How can a nanobody grip a surface where greasy side chains sit right beside positive charges? This site on BolA-like protein 2 from Lygus hesperus posed that problem. A helix presented methionine, valine, histidine and tyrosine alongside lysine and arginine, while nearby loops added both nonpolar and hydrogen-bonding groups.

Target sequence: MAITAEHLHQVLHKGIKYNNLIIQDITNPNCGTSFNIYMCSPTFDSLNMVKRHRMVYSILENEMPNIHALTLKLWSTEEWPRNSASIPTHLLNSDYGPSNGQDSNM

Starting nanobody (VHH): QVQLQESGGGLVQAGGSLRLSCAASGNIFSIYEMGWYRQAPGKEREFVAAIIGNDFTDYADSVKGRFTISRDNAKNTVYLQMNSLKPEDTAVYYCASNFGLYWGQGTQVTVSS

The two are predicted to dock like this:
Amino acid sequence: MAITAEHLHQVLHKGIKYNNLIIQDITNPNCGTSFNIYMCSPTFDSLNMVKRHRMVYSILENEMPNIHALTLKLWSTEEWPRNSASIPTHLLNSDYGPSNGQDSNM
Amino acid sequence: QVQLQESGGGLVQAGGSLRLSCAASGNIFSIYEMGWYRQAPGKEREFVAAIIGNDFTDYADSVKGRFTISRDNAKNTVYLQMNSLKPEDTAVYYCASNFGLYWGQGTQVTVSS
Repeated sequence: MAITAEHLHQVLHKGIKYNNLIIQDITNPNCGTSFNIYMCSPTFDSLNMVKRHRMVYSILENEMPNIHALTLKLWSTEEWPRNSASIPTHLLNSDYGPSNGQDSNM
Repeated sequence: QVQLQESGGGLVQAGGSLRLSCAASGNIFSIYEMGWYRQAPGKEREFVAAIIGNDFTDYADSVKGRFTISRDNAKNTVYLQMNSLKPEDTAVYYCASNFGLYWGQGTQVTVSS
């Protein structure tokens, strides 16, 4: 099974509520499968940064051995407005939006 | 493949200090997180401390204020400075990377009263 951005989306969608999710495939032929993931989730509101990373790595545990490099930017709902400014503008159109699609409170 | 080797364990009196080291080798460019866990006899392995990049640390409540995790990227080594040690800190201490993808063999820490 190839690790694609869409596969990661499906796994994360099942594993965590999010308000915003951007998955950037940065795979380099010389380095192997690589991604940047930007996520805002209300689940992170009560978690420090290490706990946020632990949660996401746990959700992706079956994928992690096949990913060469993974950079995570994981923000709480209060942190999103300020920190999302650091996301390259062209990636904002790639946001999957809220994890339930039709329910912005998820 | 990543290999982790702990060192610095030993016997120390309560109130004393020890510094544990964990040297990483192999494909070190794949390492995003380094952490310490411990297991006392008859208990489950428990989280002690973690560091991500250069900036983010977390500690178990039982060690906050007494233990400090740090990283020397030039040596590919993570450290656990353990101060004000208590008998309940007695355990085998394990270094781990990427939240448990790779593990060291452990080093014994014994704190006598």

Every structure and every effect on binding described here was a computational prediction, not an experimental measurement. Residues were numbered sequentially along each chain, without an antibody scheme.

In the starting model, the binder's CDR3 residue F99 lay against target V50, H53, R54 and Y57. In CDR2, I52 met target V50 and H53, and F56 rested on target M49. Binder D58 hydrogen-bonded to target N48, touched V50 and formed a salt bridge with K51, while framework F47 leaned on target R54. This design was the first baseline, the running best from which each mutant was made and against which it was judged.

The first mutant combined Y32->F, F56->Y and F99->L, and it scored below the baseline. It could not be placed reliably on the target, so its contacts were unknown. Y32 in CDR1 had only grazed target Y57 and L70, whereas F99 had spanned the helix. Losing that ring was a plausible cause, although no mutation was isolated.

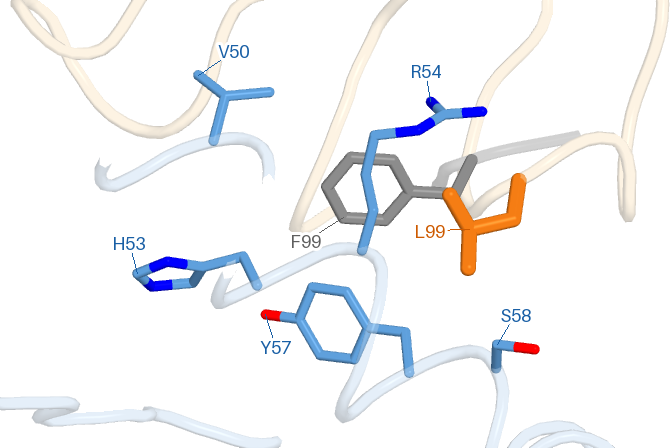
F99->L beside target V50, H53, R54 and Y57, with the old side chain gray, the new one orange and target residues blue. In every panel, a dashed line is a polar contact in that particular model; a bond that most other predictions lack is treated as absent in the text.

Pairing F56->Q with D58->S gave a large predicted loss. No dependable pose emerged. Glutamine put a polar group where a ring had covered target M49, and serine lacked the charge that had paired with target K51, so either could have contributed.

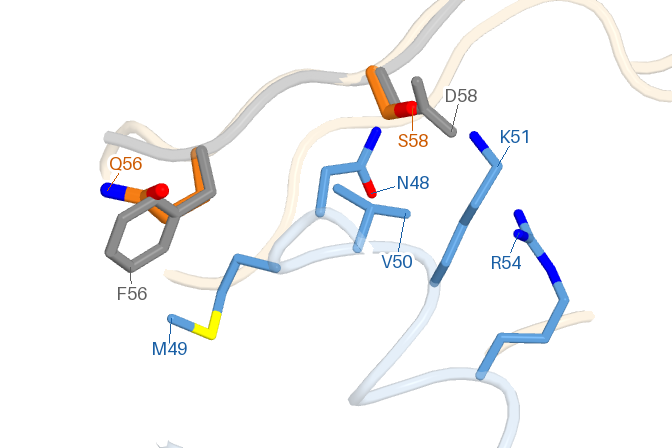
D58->S and F56->Q, laid onto the earlier pose, near target N48, M49 and K51.

F29->D with F56->W was predicted to improve binding. The broader tryptophan kept the contact with target M49 and also reached H53, while CDR1 position 29 had no lasting contact before or after. The added packing may have helped, but the two mutations could not be separated. Both entered the new baseline.

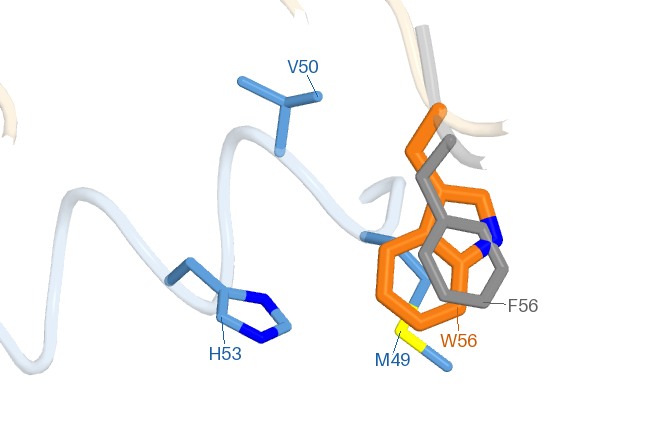
F56->W beside target M49, V50 and H53.

A mutant carrying S30->D, E33->N and W56->F scored below this baseline. In CDR1, D30 hydrogen-bonded to and rested on target H68, which serine had only brushed, and N33 gained a faint contact with target Y57. However, F56 no longer reached target H53, and binder D58 lost a salt bridge that the baseline made with target R54. New contacts thus did not guarantee a better design.

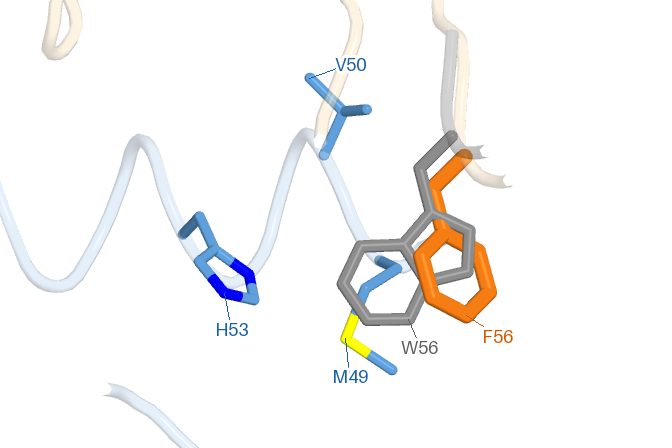
W56->F near target M49, V50 and H53.

W56->F together with D58->F was predicted to impair binding severely. The model offered no trustworthy pose. D58 had been hydrogen-bonded to target N48 and paired with both K51 and R54, interactions that a phenyl ring could not reproduce.

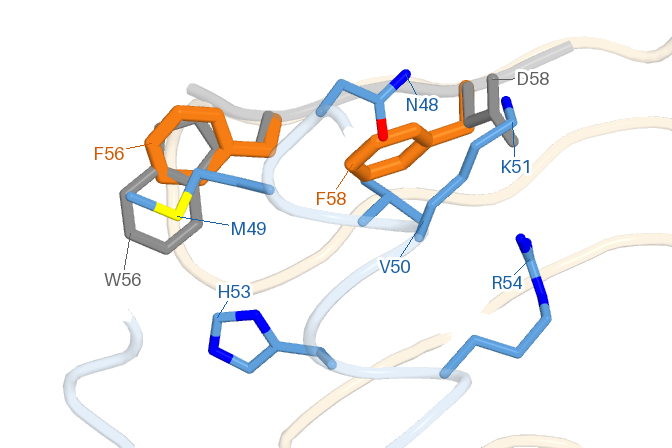
D58->F and W56->F, overlaid on the earlier pose, with target N48, M49, K51 and R54.

D58->R alone scored far below the baseline. Its placement was uncertain, but this single mutation showed that position 58 mattered. Arginine presumably turned attraction to target K51 and R54 into repulsion, and its length may have added crowding.

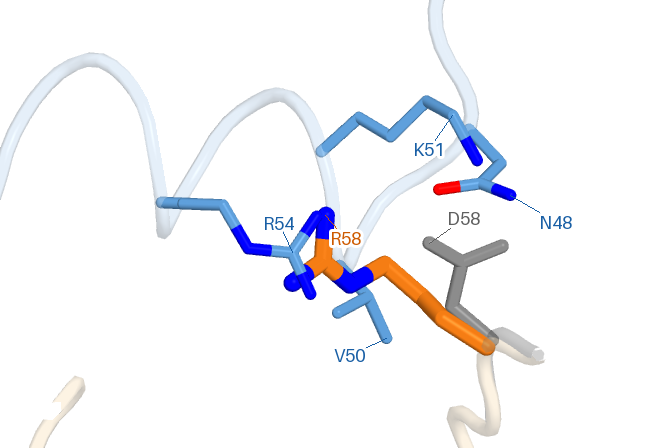
D58->R, set on the earlier pose, among target N48, V50, K51 and R54.

Y32->G produced a large predicted gain and was carried forward. In the baseline, the tyrosine had pressed against target H53 and Y57, whereas glycine scarcely reached Y57. In exchange, binder D29 settled against target H68, and binder S30 formed a backbone-to-backbone hydrogen bond with that histidine. Removing the ring, or adding glycine's flexibility, probably let CDR1 fit the target loop better.

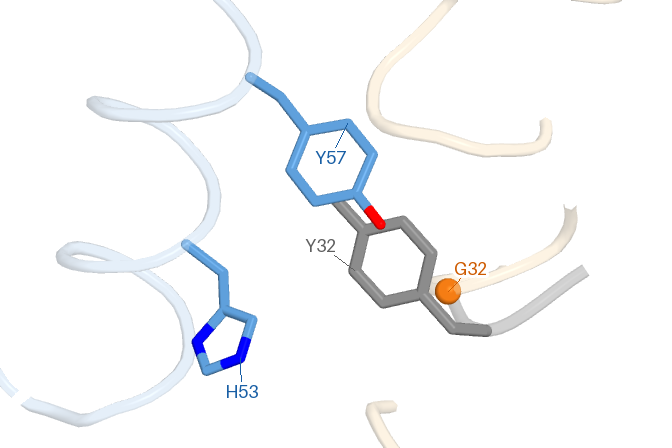
Y32->G next to target H53 and Y57.

W56->F plus L101->D was predicted to diminish binding. Position 56 kept target M49 but lost H53. In CDR3, L101 had rested on target M64 and P65, while aspartate only skimmed M64. A charged group was probably a poor match for that nonpolar patch.

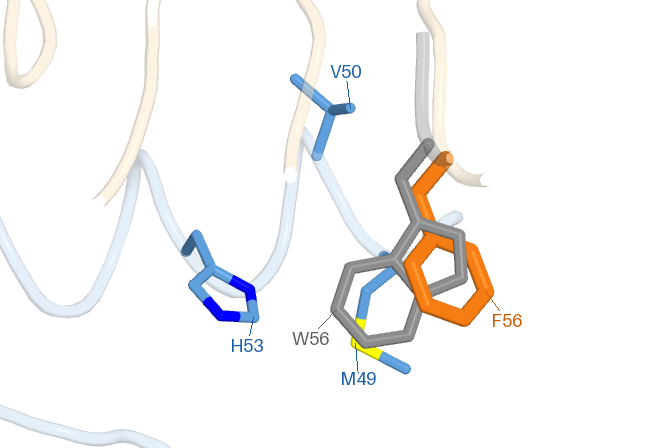
W56->F alongside target M49, V50 and H53.

W56->F by itself scored about level with the baseline, which kept its tryptophan. Phenylalanine again held target M49 without reaching H53, so that extra contact appeared dispensable in this background. The comparison also pointed to L101->D as the main liability in the preceding mutant.

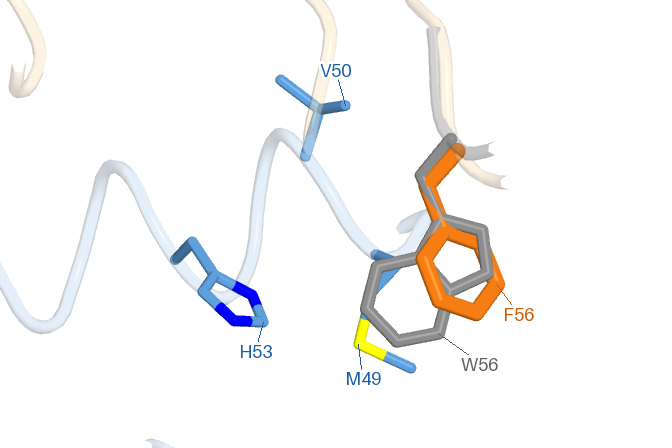
W56->F with target M49, V50 and H53.

S30->D brought a predicted loss. Aspartate still lay against target H68, but the hydrogen bond between the backbones disappeared, as did binder D29's contact with H68. The side chain apparently influenced how the whole stretch of CDR1 sat.

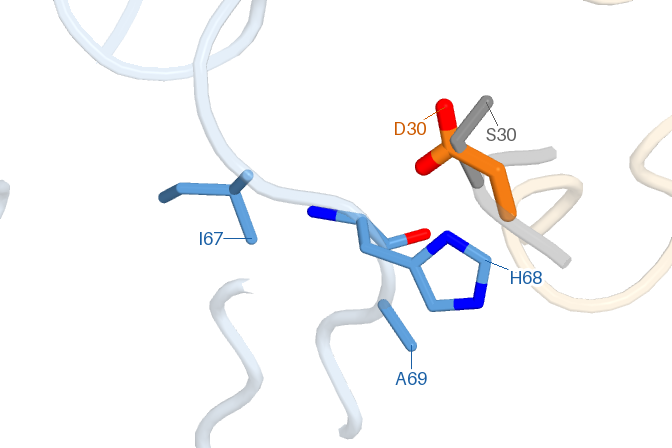
S30->D beside target I67, H68 and A69.

The mutant with I52->H and Y102->L scored far below the baseline. It adopted a different pose, in which binder H52 made only a glancing contact with target H53, where isoleucine had fitted against V50 and H53. CDR3 position 102 had no stable contact in either form, which made the more polar residue at 52 the likelier cause.

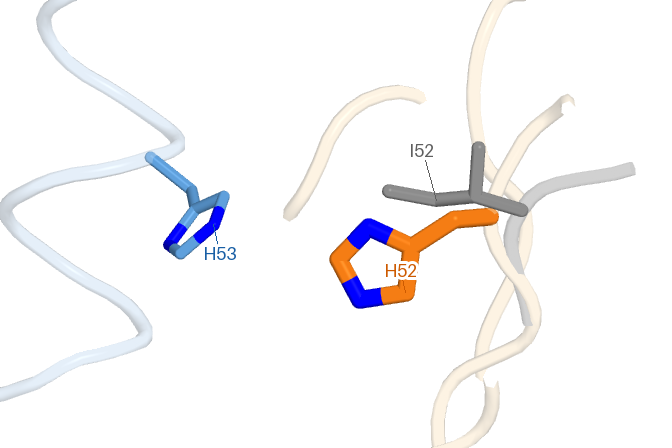
I52->H near target H53, with the old binder laid onto the new pose.

Combining D29->F, W56->I and F99->Q led to a large predicted loss. The old residues had contacted target H68 and the helix from M49 to Y57, but the new ones could not be located with confidence. Replacing the central F99 ring with a polar amide was a reasonable suspect, though the other mutations could have shared the blame.

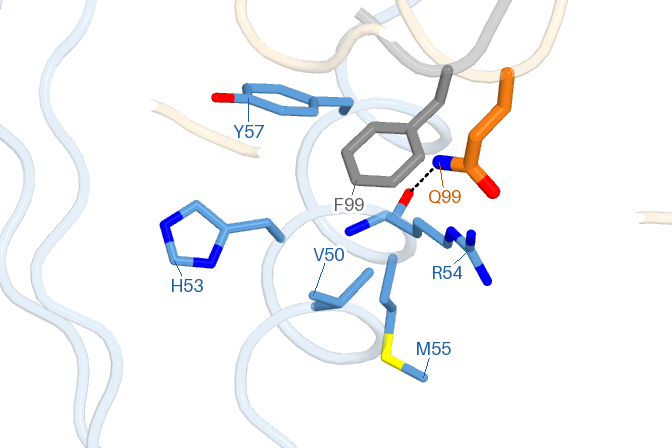
F99->Q among target V50, H53, R54 and Y57.

I52->F, W56->F and L101->D together were predicted to diminish binding sharply. No reliable pose was found. The latter pair had already caused a smaller predicted loss on this baseline, so the further drop implicated I52->F. A rigid ring may have been too bulky for isoleucine's place against target V50 and H53.

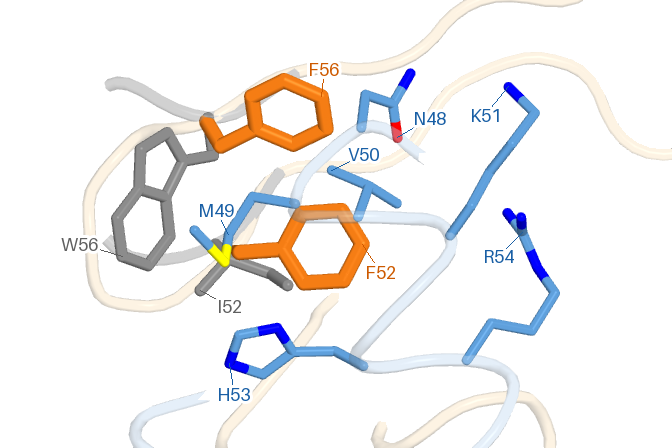
I52->F and W56->F, superposed on the earlier pose, by target M49, V50, H53 and R54.

With E33->N, I52->F and W56->F, the design scored far below the baseline. Its pose was again unresolved. Binder E33 had made no consistent contact, and W56->F alone had been neutral, so suspicion returned to phenylalanine at 52.

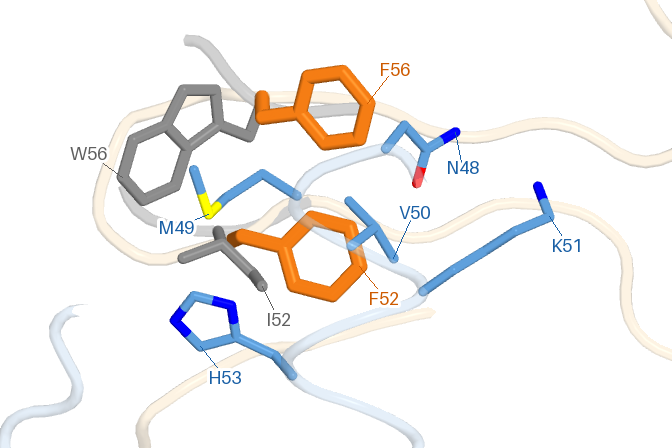
I52->F and W56->F, placed on the earlier pose, around target M49, V50 and H53.

S30->H, D55->G and L101->A were jointly predicted to boost binding, and all three entered the baseline. H30 kept the backbone pairing with target H68, added a hydrogen bond to the backbone of target I67 and lay against target M64. CDR2 position 55 had no persistent contact either way, and A101 gave up leucine's contacts with target M64 and P65. Elsewhere, binder I52 gained target M49, W56 lost target H53, and D58 lost its salt bridge to target R54. Histidine's added contacts offered the simplest explanation, although it was never tested alone. The tolerance of alanine here suggested that L101->D had suffered from its charge more than from lost packing.

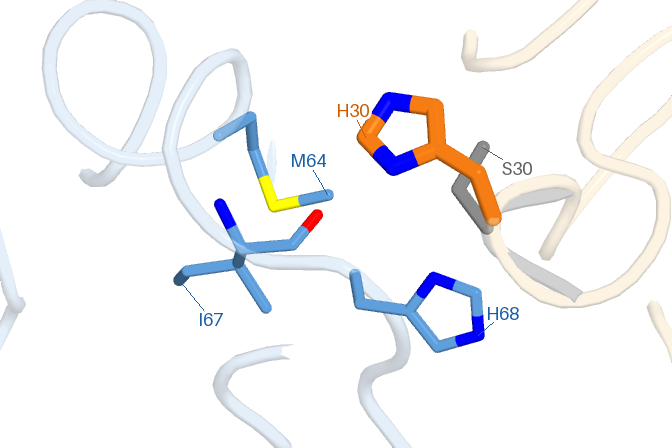
S30->H beside target M64, I67 and H68.

G32->E with D58->G was predicted to impair binding greatly. The mutant had no well-defined pose. Glycine removed the carboxylate that had engaged target N48 and K51, while glutamate brought bulk and charge near target Y57. Either could have been responsible.

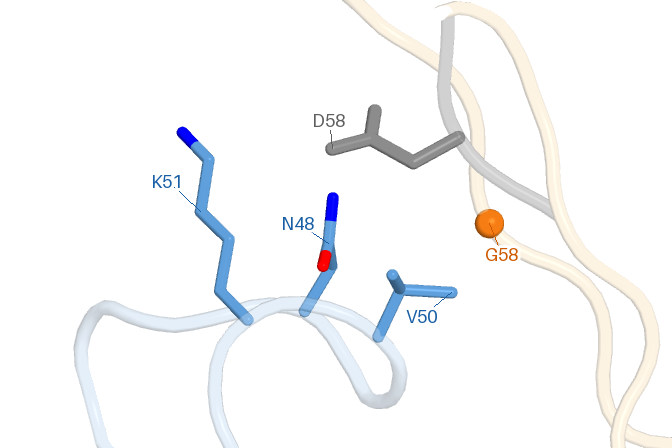
D58->G near target N48, V50 and K51.

The best design therefore carried F29->D, S30->H, Y32->G, D55->G, F56->W and L101->A. It scored far above the start, and its interface was predicted with confidence.

Final sequence: QVQLQESGGGLVQAGGSLRLSCAASGNIDHIGEMGWYRQAPGKEREFVAAIIGNGWTDYADSVKGRFTISRDNAKNTVYLQMNSLKPEDTAVYYCASNFGAYWGQGTQVTVSS

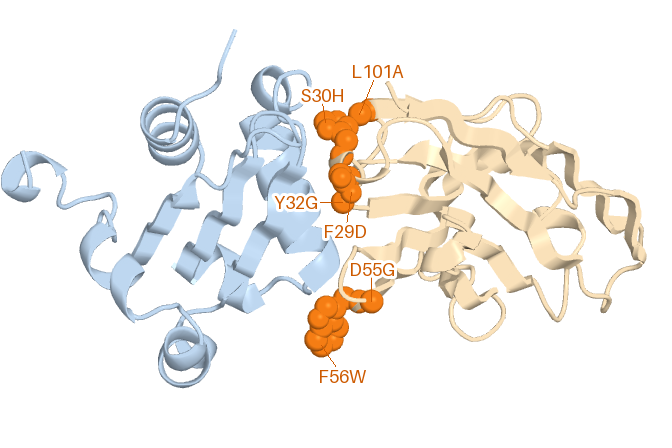
The final complex, with the target pale blue, the binder pale orange and side chains that differ from the start as orange spheres.

Overall, the predictions favored a binder that held both the target helix and the loop around target H68. On the helix, they favored aromatic F99 across target V50, H53, R54 and Y57, with binder N98 also against Y57. They also favored branched, nonpolar I52 against target M49, V50 and H53, and either tryptophan or phenylalanine at 56 over target M49. An acidic D58 facing target N48 and K51 appeared especially important, since every mutant that replaced it showed a large predicted loss.

At the loop, the preferred CDR1 had glycine at 32, with N27 and D29 hydrogen-bonding to target H68 and H30 engaging the target backbone. The predictions argued against histidine or phenylalanine at binder position 52, aspartate at 30 or 101, removal or reversal of the charge at 58 and, less certainly, loss of the ring at 99.